Side-chain replacements in a nanobody against a DUF7768 protein

A glutamate on one helix marks this site on the DUF7768 domain-containing protein from Eubacteriales, alongside several lysines, a strand and the end of the chain. The binder is a nanobody. All structures and effects described here are computed from a structural model, plausible but never measured.

Target sequence: MKLIYICSPYRGDTESNAAKARGYCRFACREGVVPIAPHLIYPQFLDDDIPEERETAMHLGTELLKRCDELWVFGDRISEGMKAELEAAEKSGIKIRYFKERGGEIHEDMA

Starting nanobody: DVQLVESGGGLVQPGGSLRLSCAASGFTFSTYMMSWFRQAPGKEREFIGAIFSISGETYYADSEKGRFTISRDNSKNTLYLQMNSLRPEDTAVYYCAATRYGIGRSVEDYYYWGQGTLVTVSS

The predicted pose of the binder on its target:
């Protein structure tokens, strides 16, 4: 099974964004892959408001991404954190796929 | 419809320069890594170089260092190849290609292809 890095917004409305990220992980499970969403995991034990801990979380996320088969992007906007993840994926040779939600259903956006 | 259309090819003398363009439509250009390949008569299609979608950084095949420069203009959905100090062995059909696969050096890594533009370097 492929290991998939889940890339979606977190900062801002973190409760809403986390709920959406859980939905994206559920979608990935239905697609027969192993999803991992660092932004659902690292905030459990690293404080994003502490600069050193935020830097640690971003470094750990990049190391994890390098071990993934693909990066899947969800949401309508690319945040600064998502941009950093996309750049890391490009440099690491990791396939990037974009997904959109329309009418409550998630589908791949090839456009 | 996705379209990649190369232009700017033609006949040029050895030592000359040529700038190729690739006009893209039908997809979100700014999210795709873009590359140039070429195919000389009787040879396999070979990678020249690529430019990343997000960072805008470029990388090149070892054989092409120093003479060719890749750039892109996302506002015009256009990819460019500046070729300098051209040699007869640069004669080939030049293709642009698009992918979302990271470091793509192989033909199989690319989703979309242009039809190519011929560059002939001859006296």
């Amino acid at each position: 099974m492929k290991l998939i890095y889940i890339c979606s917004p977190y900062r801002g409305d973190t409760e809403s964004n986390a709920a959406k990220a859980r939905g994206y992980c559920r979608f990935a499970c239905r697609e027969g892959v192993v999803p991992i969403a660092p932004h659902l995991i690292y905030p459990q034990f690293l404080d994003d408001d502490i600069p050193e801990e935020r830097e640690t979380a971003m470094h750990l996320g990049t190391e994890l991404l390098k071990r993934c088969d693909e990066l899947w992007v969800f949401g309508d906007r690319i945040s600064e954190g998502m941009k950093a993840e996309l750049e890391a994926a490009e440099k690491s040779g990791i396939k990037i796929r974009y997904f959109k939600e329309r009418g409550g259903e998630i589908h791949e956006d090839m456009a | 419809d996705v379209q990649l259309v190369e232009s700017g090819g033609g006949l040029v003398q050895p030592g000359g320069s040529l700038r190729l363009s690739c006009a893209a439509s039908g997809f979100t250009f700014s999210t795709y890594m873009m590359s140039w390949f070429r195919q000389a008569p009787g040879k396999e299609r070979e990678f020249i170089g690529a430019i990343f979608s997000i960072s805008g950084e470029t990388y090149y095949a070892d054989s092409e260092k120093g003479r060719f420069t890749i750039s892109r203009d996302n506002s015009k959905n256009t990819l460019y190849l500046q070729m300098n100090s051209l040699r007869p062995e640069d004669t080939a059909v030049y293709y642009c290609a698009a992918t979302r696969y990271g470091i793509g050096r192989s033909v199989e890594d690319y989703y979309y292809w242009g039809q190519g533009t011929l560059v002939t370097v001859s006296s």

Initially, the nanobody's CDR2 loop covers the helix around target Glu90, CDR3 follows the strand, and CDR1 meets the tail. Numbering is sequential along each chain. Every replacement is in the nanobody, and each round starts from, and is compared with, the best design so far.

What happens on changing arginine 100 to lysine in CDR3?

Prediction: This is expected to reduce affinity greatly. Arg100 pairs its backbone with target Ile96, rests on Tyr98 and hydrogen-bonds to the backbone of Asp109 and Ala111. With lysine, no reliable binding arrangement emerges. Positive charge alone probably cannot substitute for arginine's broad, hydrogen-bonding guanidinium group, so Arg100 stays.

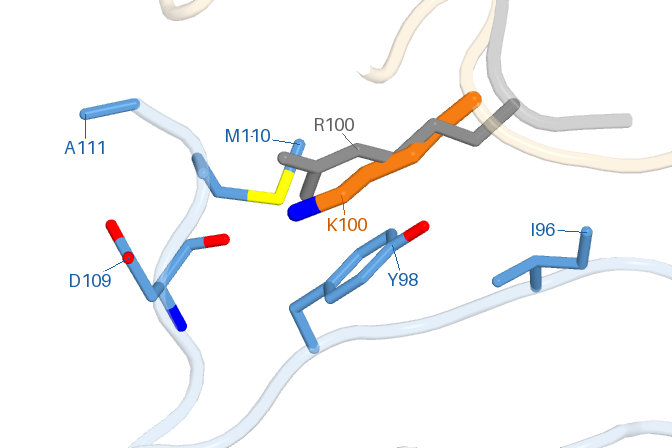
Arginine 100 (gray) to lysine (orange), overlaid on the earlier pose, with target Ile96, Tyr98, Asp109 and Ala111 in blue. Dashes in these pictures mark polar contacts in a single prediction; the discussion ignores those that don't recur across predictions.

How does tyrosine 111 to alanine in CDR3 fare?

Prediction: A large reduction in affinity is expected. Tyr111 lies against target Met110, whereas the alanine variant cannot be placed with confidence. A methyl group is probably too small to cover the methionine, and the tyrosine is kept.

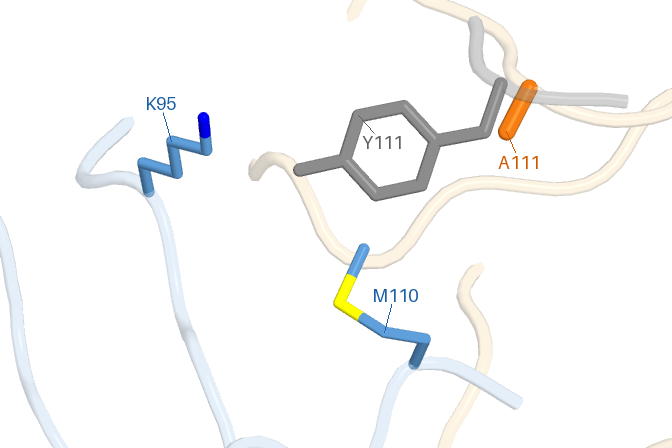
Tyrosine 111 to alanine, with target Lys95 and Met110.

What about serine 53 to glycine in CDR2?

Prediction: Affinity is expected to stay about the same. Ser53 hydrogen-bonds to target Glu90 through backbone and side chain, while glycine only grazes it. Nanobody Ser55 picks up bonds to Glu90, which may compensate, and Phe52 loses its packing on target Lys91. The replacement is not adopted.

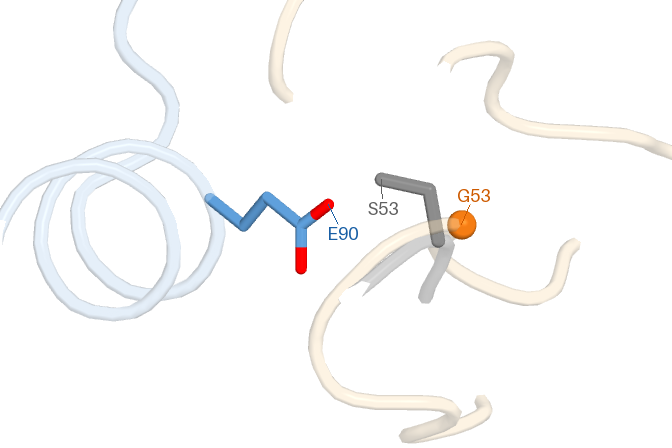
Serine 53 to glycine, beside target Glu90.

What follows from serine 53 to alanine and glutamate 57 to asparagine in CDR2, with isoleucine 103 to phenylalanine in CDR3?

Prediction: Together they are expected to reduce affinity sharply, and none is kept. They remove a hydroxyl bonded to target Glu90 and a salt bridge to Lys91, and enlarge a side chain fitted against Lys91 and Gly93. No convincing complex remains to show which matters.

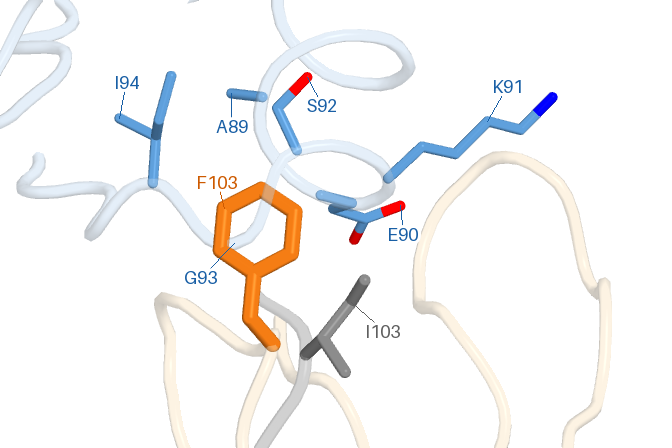
Isoleucine 103 to phenylalanine, overlaid on the earlier pose, near target Glu90, Lys91 and Gly93.

What does phenylalanine 52 to asparagine do in CDR2?

Prediction: It is expected to reduce affinity greatly. Phe52 leans on target Glu90 and Lys91, and the variant finds no dependable placement. Those charged residues have nonpolar stems, which probably suit a ring better than a short amide. Phe52 remains.

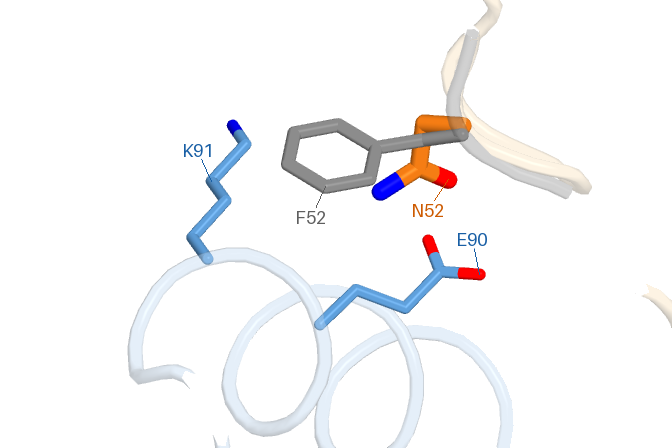
Phenylalanine 52 to asparagine, overlaid on the earlier pose, with target Glu90 and Lys91.

And if phenylalanine 52 to asparagine comes with isoleucine 54 to valine in CDR2 and glycine 102 to leucine in CDR3?

Prediction: Greatly reduced affinity is again expected, and the set is dropped. Ile54 spans target Lys83, Leu86, Glu87 and Glu90, while Gly102 brushes the helix end and adjoining loop. The variant's position is uncertain. Since Asn52 alone does comparable harm, the other replacements cannot be judged.

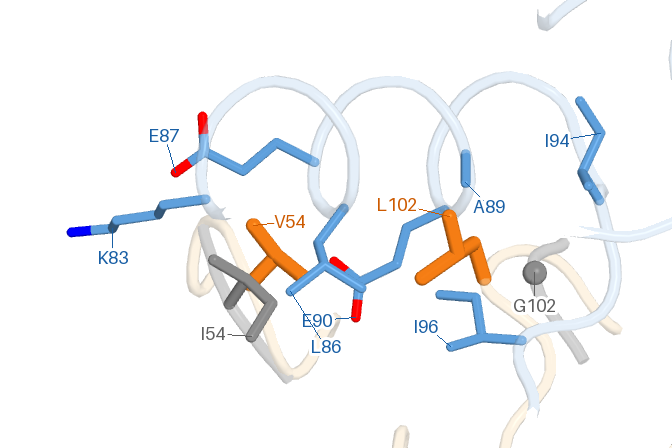
Isoleucine 54 to valine and glycine 102 to leucine, overlaid on the earlier pose, near target Leu86, Glu90 and Ile94.

How does serine 53 to alanine do by itself?

Prediction: This replacement is expected to enhance affinity and is carried forward. Alanine gives up the hydroxyl's bond to target Glu90 but keeps the backbone bond. As with glycine, nanobody Ser55 gains bonds to Glu90, and Phe52 loses packing on target Lys91. Alanine's advantage may be that it steadies the backbone while letting Ser55 engage.

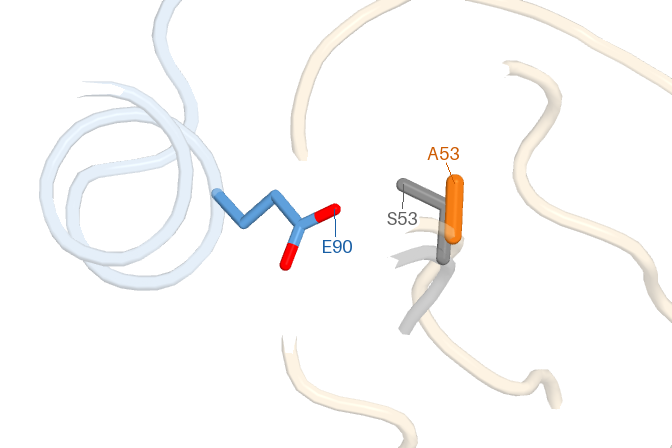
Serine 53 to alanine, beside target Glu90.

What is the effect of tyrosine 101 to isoleucine in CDR3?

Prediction: It is expected to enhance affinity greatly, and Ile101 joins the best design so far. Both side chains rest on target Lys95, but nanobody Gly102 now pairs its backbone with target Ile94, and Phe52 and Ile103 gain packing against target Lys91. A compact, branched side chain may seat the loop more closely.

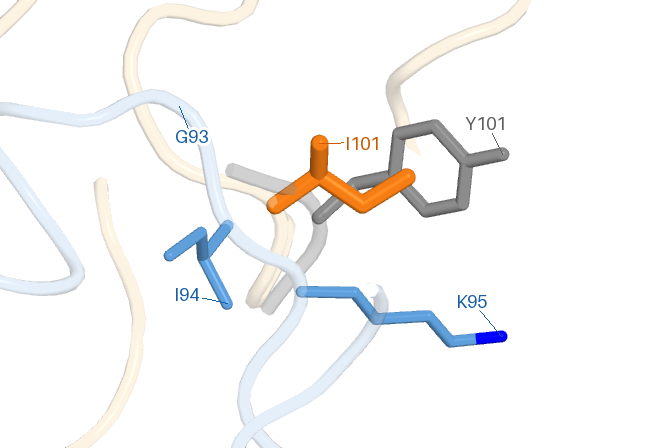
Tyrosine 101 to isoleucine, with target Gly93, Ile94 and Lys95.

Where does phenylalanine 52 to leucine lead?

Prediction: Reduced affinity is expected, so phenylalanine stays. Leucine reaches target Glu90 but not Lys91, and nanobody Ile103 loses its packing on target Gly93. Taken with the asparagine result, this suggests that both size and nonpolar character count here.

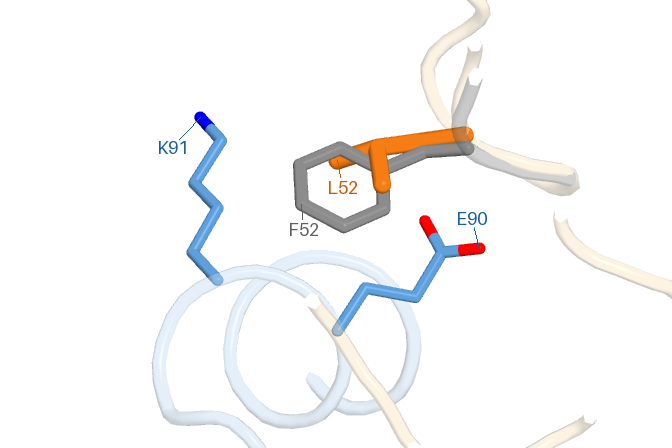
Phenylalanine 52 to leucine, with target Glu90 and Lys91.

What if a round combines tyrosine 32 to phenylalanine in CDR1 with arginine 100 to lysine and glycine 102 to alanine?

Prediction: The combination is expected to reduce affinity severely and is set aside. Phenylalanine lacks the hydroxyl that bonds to the backbone of target Met110, and alanine adds bulk where Gly102 pairs with target Ile94. No trustworthy complex appears, which Lys100 alone could explain.

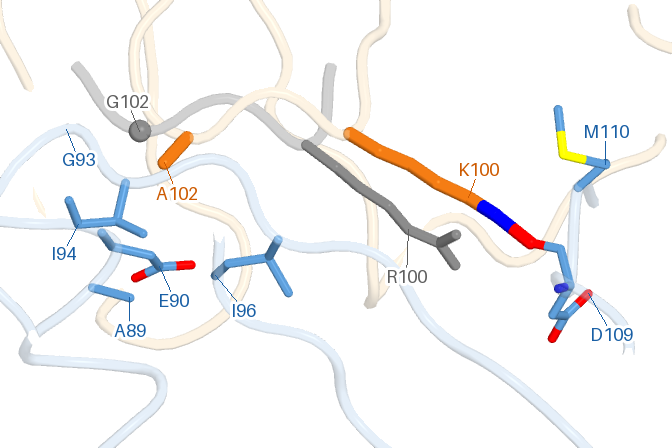
Arginine 100 to lysine and glycine 102 to alanine, near target Ile94, Ile96, Asp109 and Met110.

How about glutamate 57 to lysine, isoleucine 101 to tyrosine and tyrosine 111 to aspartate?

Prediction: Expected affinity falls steeply, and none is retained. Lys57 would face a like charge in target Lys91, Tyr101 undoes the earlier gain beside target Lys95, and Asp111 offers a charge to nonpolar target Met110. Any might contribute, but the variant has no clear placement.

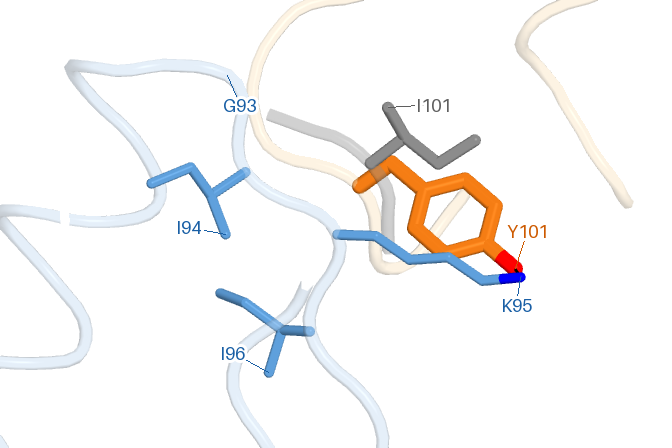
Isoleucine 101 to tyrosine, with target Gly93 through Ile96.

What comes of isoleucine 101 to arginine?

Prediction: This is expected to reduce affinity greatly. Isoleucine sits against target Lys95, whereas arginine makes no lasting target contact, perhaps because the positive charges repel. Ile101 is kept.

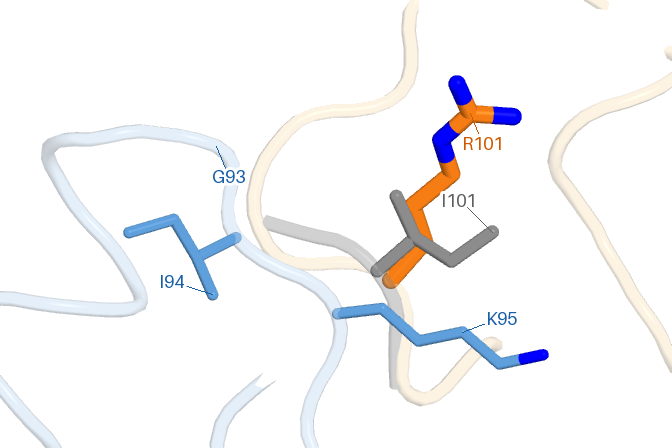
Isoleucine 101 to arginine, with target Gly93, Ile94 and Lys95.

How do threonine 31 to valine and tyrosine 32 to glutamate in CDR1 combine with phenylalanine 52 to leucine?

Prediction: They are expected to reduce affinity sharply and are discarded. The original residues contact target Tyr98, the Met110 backbone and the helix, respectively, while the variant's contacts are uncertain. Leu52 alone costs less, suggesting that one or both CDR1 replacements add harm.

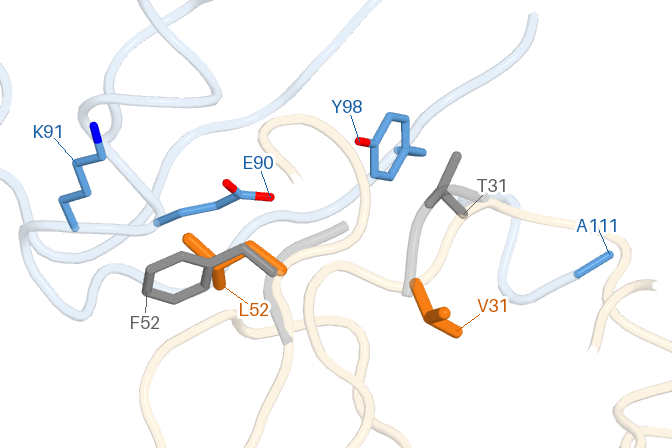
Phenylalanine 52 to leucine and threonine 31 to valine, overlaid on the earlier pose, with target Glu90, Lys91 and Tyr98.

What about isoleucine 103 to arginine, valine 107 to proline and tyrosine 111 to aspartate, all in CDR3?

Prediction: A large loss of affinity is expected, so the design stays as it is. Arg103 preserves packing on target Lys91 and Gly93, and position 107 has no stable contact either way. However, Asp111 loses target Met110, and nanobody Gly102 loses its bond to target Ile94. Losing Tyr111 is a plausible cause, given the alanine result, though this round does not isolate it.

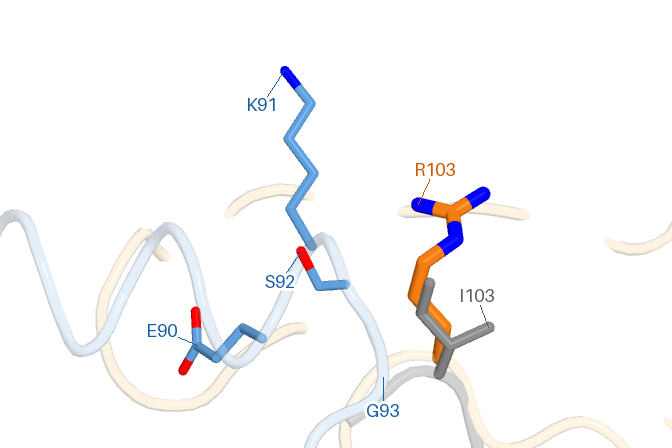
Isoleucine 103 to arginine, with target Glu90 through Gly93.

What results from threonine 28 to proline in CDR1, with arginine 100 to isoleucine and isoleucine 101 to leucine?

Prediction: These are expected to reduce affinity greatly and are left behind. They remove side chains that hydrogen-bond to the target's tail and reshape the one on target Lys95. No reliable complex emerges. The loss of Arg100 is a likely contributor, but the effects cannot be separated.

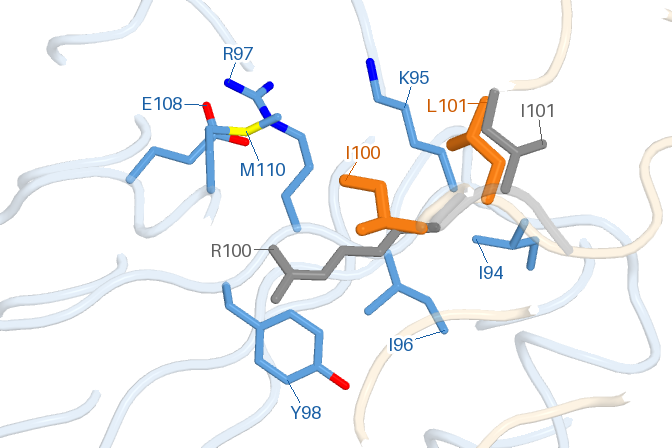
Arginine 100 to isoleucine and isoleucine 101 to leucine, overlaid on the earlier pose, near target Lys95, Ile96 and Tyr98.

What happens with phenylalanine 27 to valine in CDR1, plus glycine 104 to proline and valine 107 to leucine in CDR3?

Prediction: The set is expected to enhance affinity, and all three are carried forward. Val27 touches target Ala111 as phenylalanine does, while positions 104 and 107 make no persistent contact before or after. Nanobody Thr28 loses its side-chain bond to target Ala111, Gly102 its bond to target Ile94, and Ile103 its packing on target Lys91. The contacts do not explain the gain. Proline might stiffen the loop, but no single replacement can be credited.

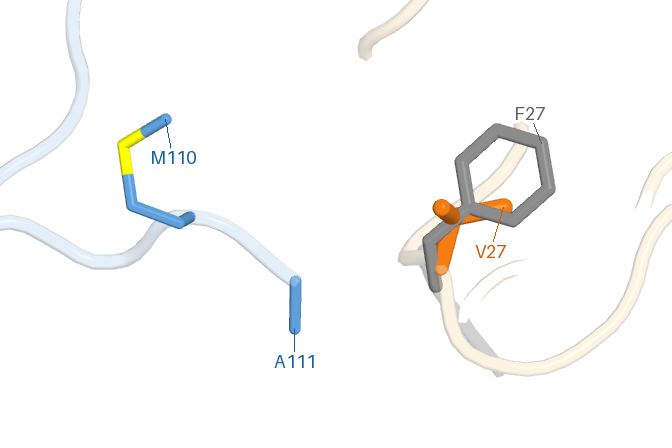
Phenylalanine 27 to valine, with target Met110 and Ala111.

How does isoleucine 101 to proline fare?

Prediction: It is expected to reduce affinity severely, so isoleucine remains. The side chain resting on target Lys95 is replaced, and the nanobody has no convincing placement. Proline's constrained backbone may distort the loop beside Arg100.

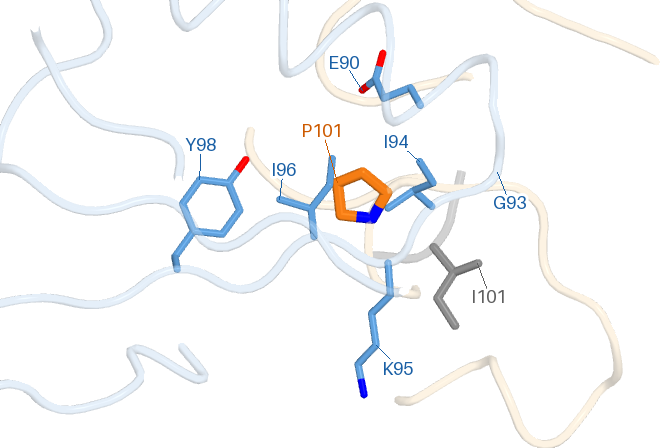
Isoleucine 101 to proline, overlaid on the earlier pose, near target Ile94, Lys95 and Ile96.

The best design overall carries Val27, Ala53, Ile101, Pro104 and Leu107. Its interface is modelled with confidence, and its predicted affinity is far above that of the start.

Final nanobody: DVQLVESGGGLVQPGGSLRLSCAASGVTFSTYMMSWFRQAPGKEREFIGAIFAISGETYYADSEKGRFTISRDNSKNTLYLQMNSLRPEDTAVYYCAATRIGIPRSLEDYYYWGQGTLVTVSS

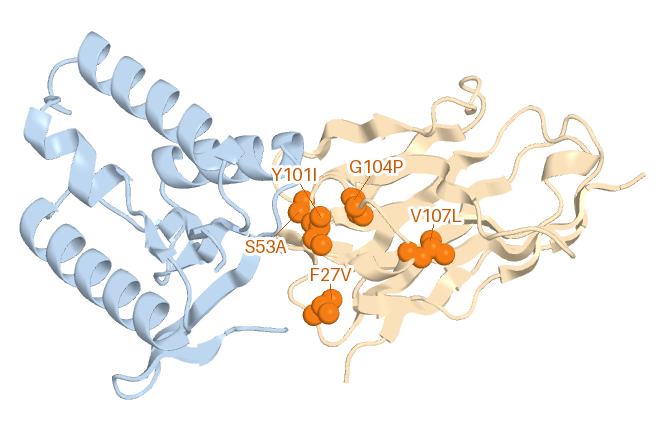
The final complex, with the target pale blue, the nanobody pale orange and side chains that differ from the start as orange spheres.

At the target's helix, the predictions favor a binder that offers backbone hydrogen bonds to Glu90 from positions 53 to 55, with alanine at 53. Around these, they favor a large aromatic side chain at 52. Nonpolar Ile54 and Ile103, and the salt bridge from Glu57 to target Lys91, also belong to this interface, though none is tested alone.

Along the target's strand and tail, the predictions favor arginine at binder position 100, isoleucine at 101 against target Lys95, and tyrosine at 111. Tyr111 contacts target Met110 in earlier designs, though not clearly in the final one. Binder Thr31 and Tyr32 add contacts with target Tyr98 and the tail backbone. The predictions argue against smaller side chains at 52 or 111, lysine at 100, and tyrosine, arginine or proline at 101.